A histidine sits near the end of a helix in the FaeA-like protein of Serratia marcescens, with a ring that can both pack and form hydrogen bonds. This protein is our target, and the binder is a nanobody of 113 residues.

Target sequence: MALREMHSALVELSHNEKRKVEGEKQETWPGTRELAEQCDVDIYRARALLLKLVEQKLARKSEKRFHKSLRWLAINTRN

Starting nanobody: QVQLQESGGGLVQPGGSLRLSCAASGTIVSSVGMGWYRQAPGKERELVASISSSGSTYYAESVEGRFTISRDNVKNTLYLQMNSLKPEDTAMYYCRDFRSRSWGQGTQVTVSS

Numbering runs sequentially along each chain, not by an antibody scheme. All structures and outcomes here come from computer prediction, and none is measured.

That histidine is target H15. At the start, binder S50, S52 and F98 surround it, binder R96 pairs with target E12, and binder L47 and Y58 cover target V11. Each variant carries one or two swaps in the nanobody and is compared with the parent, the best design so far.

Does S50R lose or gain affinity relative to the parent? It is predicted to lose affinity. Binder S50, in CDR2, hydrogen bonds to target H15, whereas the arginine variant has no reliable placement on the target. A long, charged side chain probably cannot fit where a small hydroxyl reaches the ring.

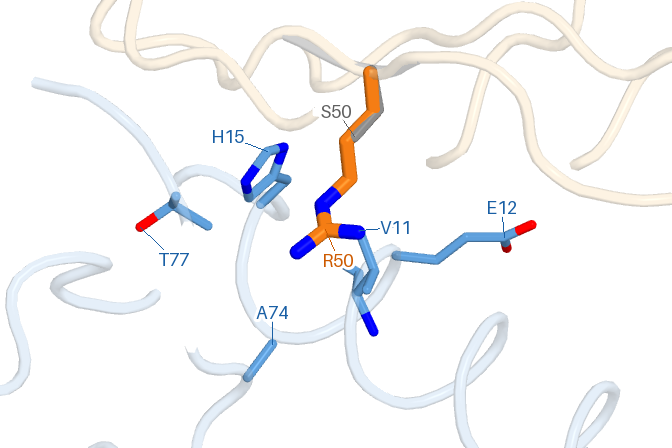
S50R laid onto the parent's pose near target V11, E12 and H15, with the old side chain gray, the new one orange and target residues blue. Only one of the repeated predictions is pictured each time, with dashes for its possible hydrogen bonds; the description keeps to bonds found in a majority of the models.

Does S52K/S54F undermine what the parent does well? Yes, the prediction is weaker binding. In CDR2, S52 rests against target H15 and S54 has no lasting contact. With both enlarged, the model cannot settle on a binding position. Crowding is plausible, but either swap could be responsible.

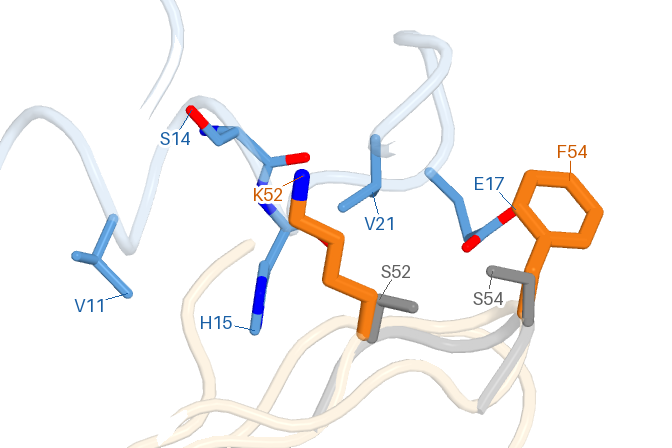
S52K/S54F on the parent's pose, near target S14, H15 and E17.

How does T57K/Y58D fare against the target? It fares worse in the model. Binder T57 makes a backbone hydrogen bond with target R78, and Y58 lies against target H7 and V11. The variant's placement is uncertain. Replacing an aromatic ring with a short acid may leave the greasy valine poorly covered, though the lysine could also contribute.

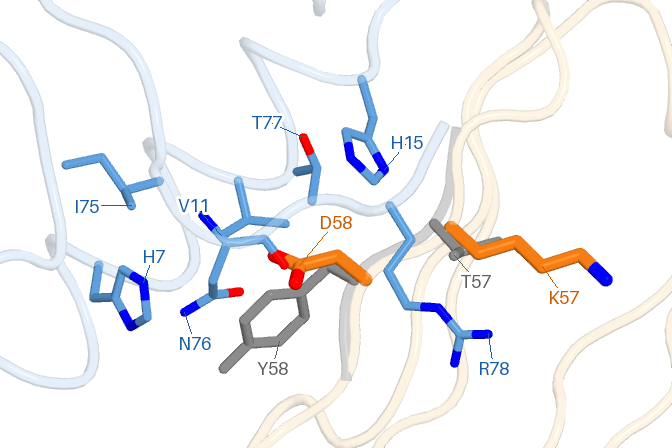
T57K/Y58D on the parent's pose, near target H7, V11 and R78.

Is affinity lost or gained with S52A/F98V? Computed affinity falls. Both S52 and the CDR3 residue F98 touch target H15, and F98 also rests on target E12. Losing a hydroxyl and a ring together may strip too much from around the histidine, and no dependable complex emerges.

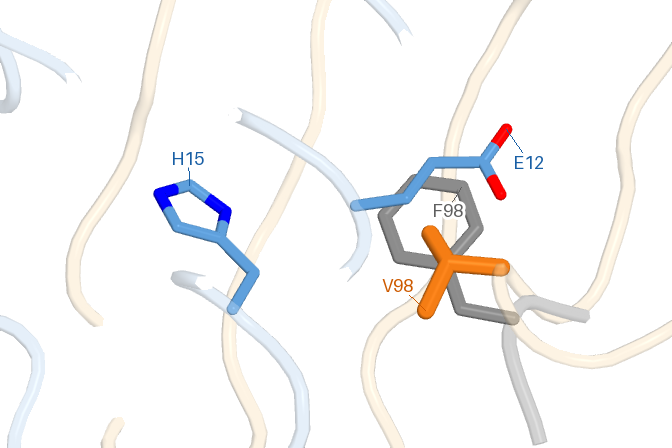
F98V on the parent's pose, near target E12 and H15.

Does S52I/S56R weaken the parent's hold? Yes, it is expected to. Binder S52 meets target H15, while S56 only grazes target H15, V21, R78 and N79. The variant has no convincing fit. Isoleucine may sit badly by the histidine, or the new arginine may repel target R78.

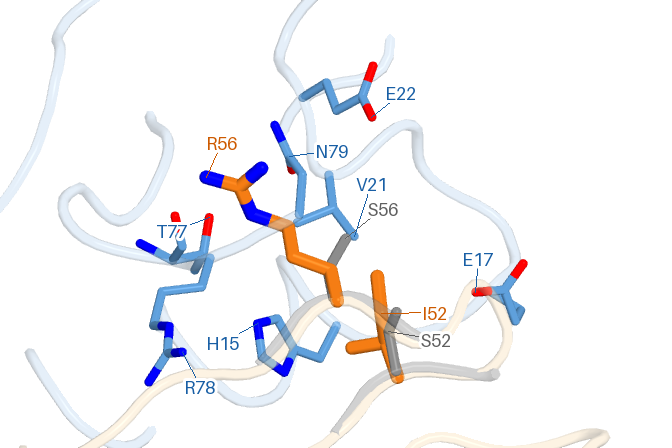
S52I/S56R on the parent's pose, near target H15, V21 and R78.

How does S52T compare with the parent? It is predicted to fare worse. Threonine keeps the hydroxyl and adds just a methyl group, yet the serine's contact with target H15 gives way to an uncertain pose. This single swap suggests that a branch so close to the backbone is awkward here.

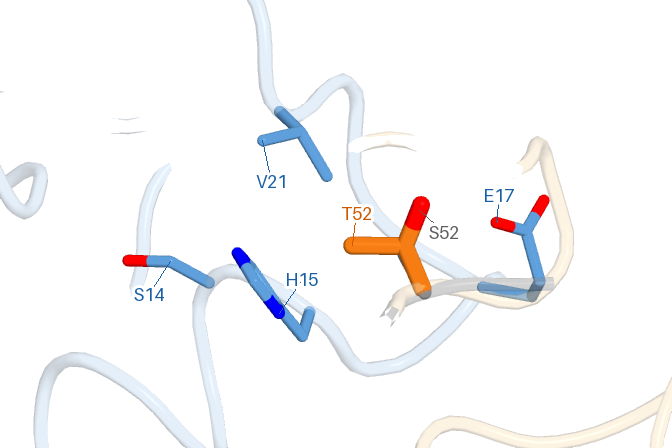
S52T on the parent's pose, near target S14, H15 and E17.

Does S52I/S56F raise or lower affinity? It lowers the modelled affinity. Two hydrophobic side chains replace the serine against target H15 and the one skimming target R78 and N79, and no trustworthy pose results. Isoleucine branches like threonine, which makes it a suspect, but the phenylalanine is not tested alone.

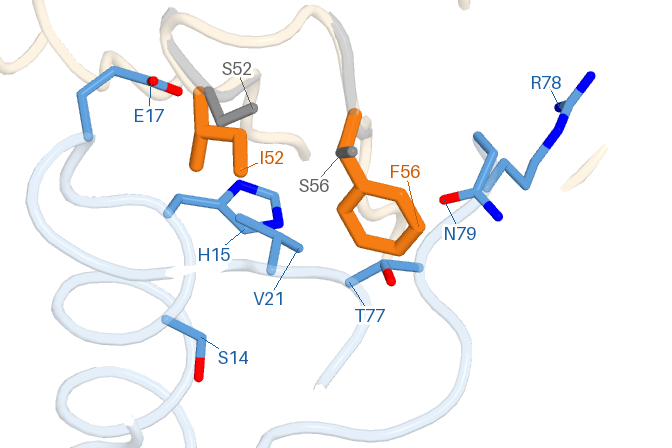
S52I/S56F on the parent's pose, near target H15, R78 and N79.

Does R96H undercut the parent? Yes, according to the prediction. Binder R96, in CDR3, packs against target E12 and forms a salt bridge with it. Histidine is shorter and mostly uncharged at neutral pH, so it probably cannot replace that pairing, and the variant finds no secure position.

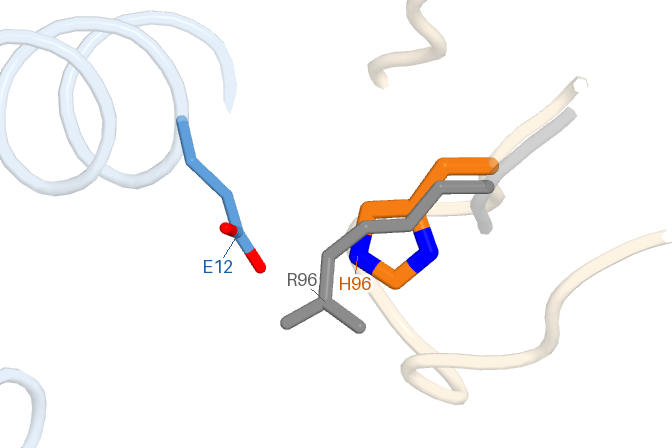
R96H, with target E12.

How does R99S/S100T fare? It fares about equally in the model, so the parent stays. Neither CDR3 position holds a steady contact beforehand. Afterwards, S99 brushes target N16 and E17, and T100 still has no regular partner. These positions seem to lie at the margin of the interface.

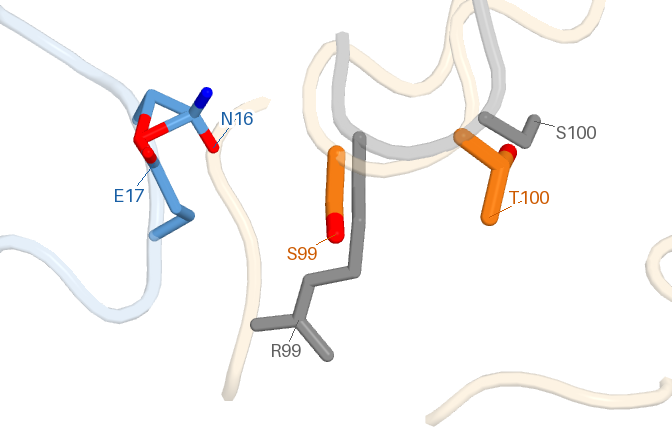
R99S/S100T, with target N16 and E17.

Does S31D/S56G gain or lose affinity? It is predicted to lose some. Binder S31, in CDR1, only grazes target E17, and S56 is similarly peripheral, yet the variant cannot be placed with confidence. Such light contacts explain little. Aspartate might repel target E17, or glycine might loosen CDR2.

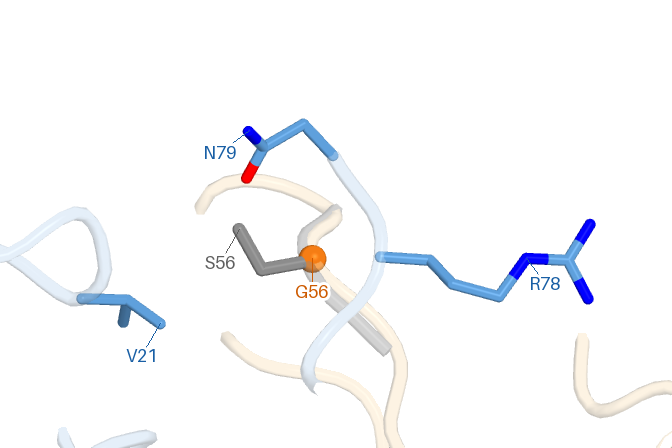
S56G on the parent's pose, near target V21, R78 and N79.

Does S52D/S54V undermine the parent? No, it keeps pace in the prediction, without replacing the parent. Binder D52 lies against target H15 as the serine does, and V54 adds a contact with target K20. Position 52 can therefore accept another short polar residue, at least in this pairing, though the valine might be offsetting a cost.

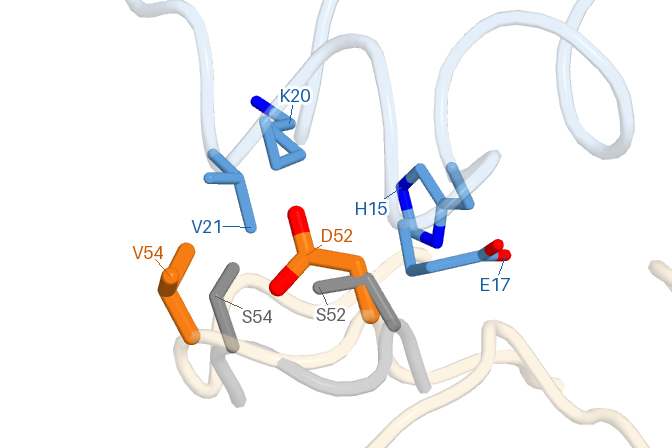
S52D/S54V, with target H15, E17 and K20.

How does F98Y fare against the target? It is predicted to fare better, and it becomes the parent. Tyrosine keeps the ring's contacts with target E12 and H15 and extends them to target N16. A ring with a polar tip plausibly suits this polar end of the helix. The gain comes despite losing two interactions elsewhere: the hydrogen bond from binder Y37 to target E12, and the salt bridge from binder E64 to target R78.

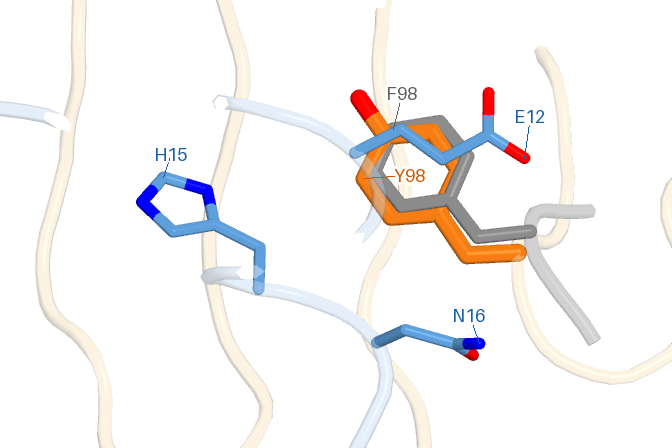
F98Y, with target E12, H15 and N16.

Does T57R/R99T lose or gain affinity? It gains computed affinity, and both swaps are carried forward. In the parent, binder T57 now pairs backbone to backbone with target T77 and makes a further hydrogen bond to that residue's backbone. R57 keeps only the backbone pairing. Binder T99 lightly touches target N16, where R99 has no steady contact. These changes do not explain the gain, and neither swap can take the credit alone.

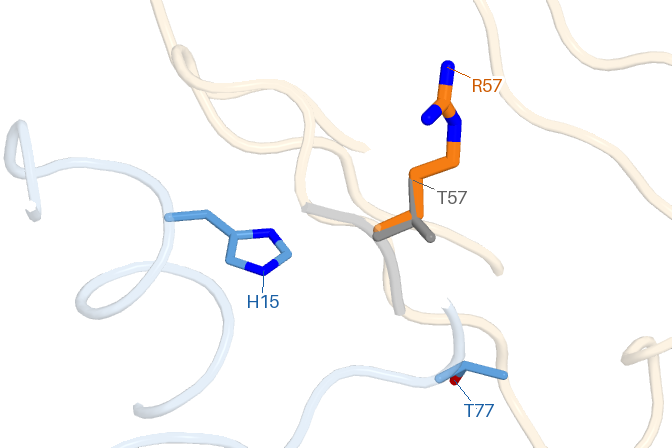
T57R, with target H15 and T77.

Does R57K/Y58L erode what the parent does well? Yes, predicted binding is far weaker. Binder K57 makes a backbone hydrogen bond to target N76 in place of the pairing with T77. Binder L58 keeps target V11 but trades H7 for A74, I75 and N76.

Elsewhere, binder L47 loses target S8, binder Y59 loses its backbone bond to target T77, and binder Y98 loses its packing against target N16. A new hydrogen bond from binder T99 to target E17 does not compensate. The nanobody appears to shift, perhaps because leucine cannot fill the tyrosine's place, though the lysine may share the blame.

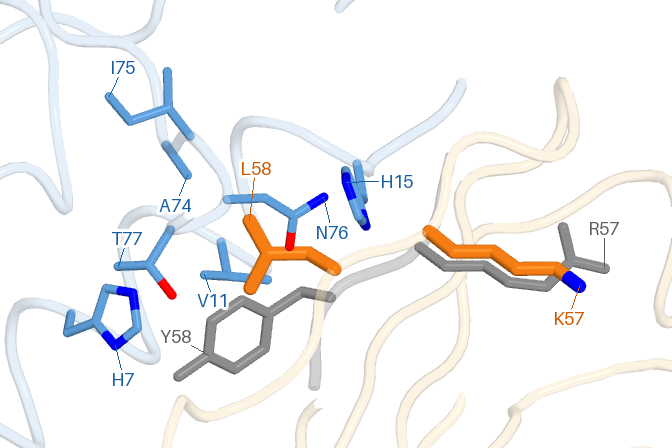
R57K/Y58L, with target H7, V11, N76 and T77.

How does Y59I/R101H compare with the parent? It fares better in the model and becomes the new parent. In CDR2, I59 retains the tyrosine's backbone hydrogen bond and packing with target T77, while giving up target R78. In CDR3, R101 skims target E12 and Q38, and H101 skims only E12. No added contact accounts for the improvement, but the ring at 59 appears dispensable.

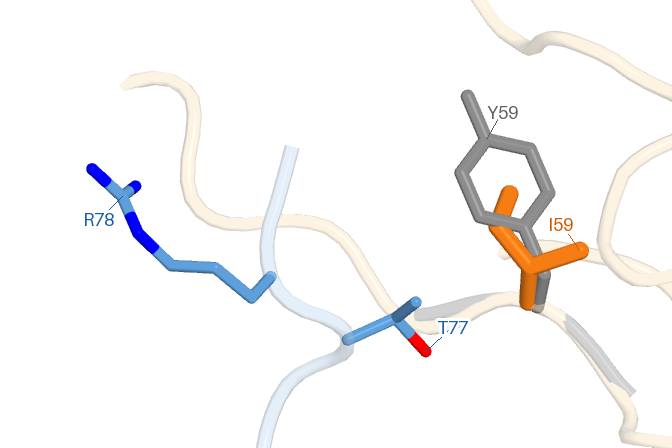
Y59I, with target T77 and R78.

Is affinity gained or lost with Y98W? Predicted affinity drops sharply. Binder Y98 lies against target E12, H15 and N16, and by now also makes a backbone hydrogen bond to N16. With tryptophan, the model finds no reliable arrangement. Being aromatic is evidently not enough, and the double ring is probably too bulky or the wrong shape.

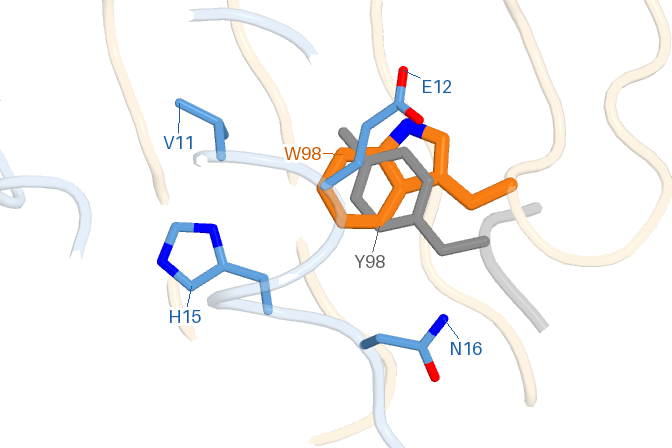
Y98W on the parent's pose, near target E12, H15 and N16.

Does Y58L/Y98T undermine the parent? Yes, severely, by prediction. It removes both the binder ring over target H7 and V11 and the one over target E12, H15 and N16, leaving the pose in doubt. Smaller side chains probably cover too little of the helix, although the two losses cannot be separated.

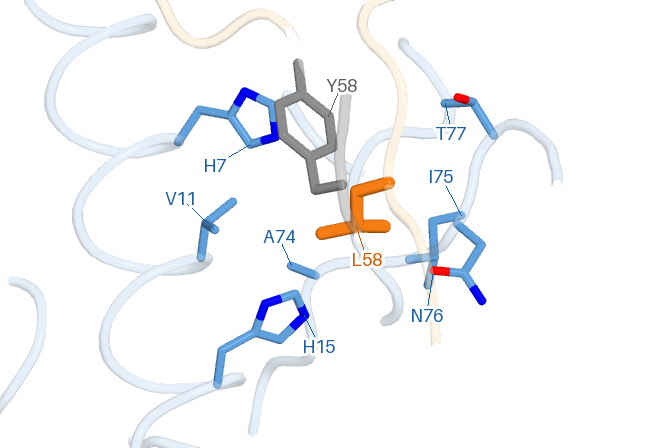
Y58L on the parent's pose, near target H7 and V11.

How does S52R/Y98N fare? It is expected to fare far worse. Both original binder residues touch target H15, and no credible pose survives their replacement. Arginine may crowd the histidine, while asparagine offers polarity without the tyrosine's broad face. Either could explain the result.

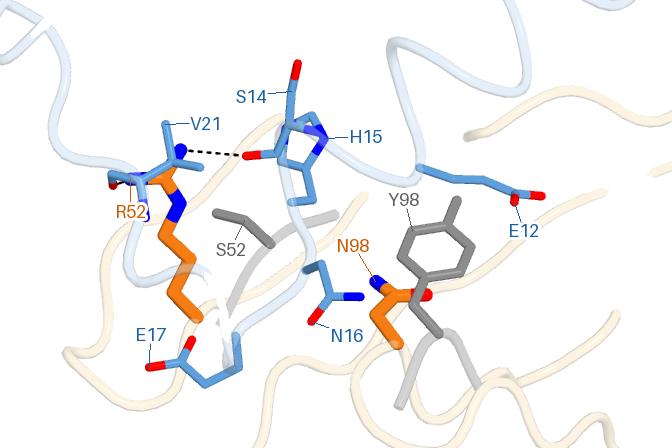
S52R/Y98N on the parent's pose, near target E12, H15, N16 and E17.

The best design overall carries T57R/Y59I/F98Y/R99T/R101H. It is predicted to bind far better than the starting nanobody, though the modelled interface is only moderately certain.

Final nanobody: QVQLQESGGGLVQPGGSLRLSCAASGTIVSSVGMGWYRQAPGKERELVASISSSGSRYIAESVEGRFTISRDNVKNTLYLQMNSLKPEDTAMYYCRDYTSHSWGQGTQVTVSS

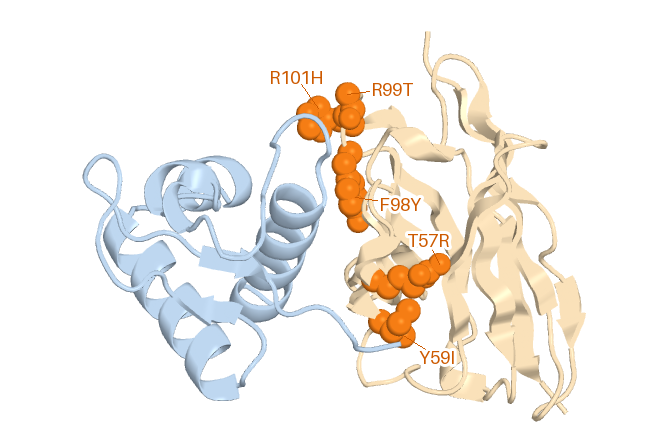
The final complex, with the target pale blue, the binder pale orange and the side chains that differ from the start as orange spheres.

The predictions favor a binder that closely surrounds target H15, with a small hydrogen-bonding serine at 50, a short polar residue such as serine at 52, and tyrosine at 98 spanning target E12, H15 and N16. They favor arginine at 96 for the salt bridge to target E12. Tyrosine at 58 is worth keeping over target H7 and V11, although it is only ever changed alongside another residue.

Binder R57 and I59 hold target T77 largely through backbone bonds, so preserving that alignment seems important. Further contacts, untested by swaps, come from binder L47 on target S8 and V11, binder S53 on target E17, and a salt bridge from binder E46 to target R4. Binder positions 99 to 101 appear more forgiving.

The predictions argue against arginine at 50, threonine at 52, histidine at 96 and tryptophan at 98, each costly alone. With less certainty, since the swaps come in pairs, they also discourage long or hydrophobic side chains at 52 and losing the ring at 58 or 98.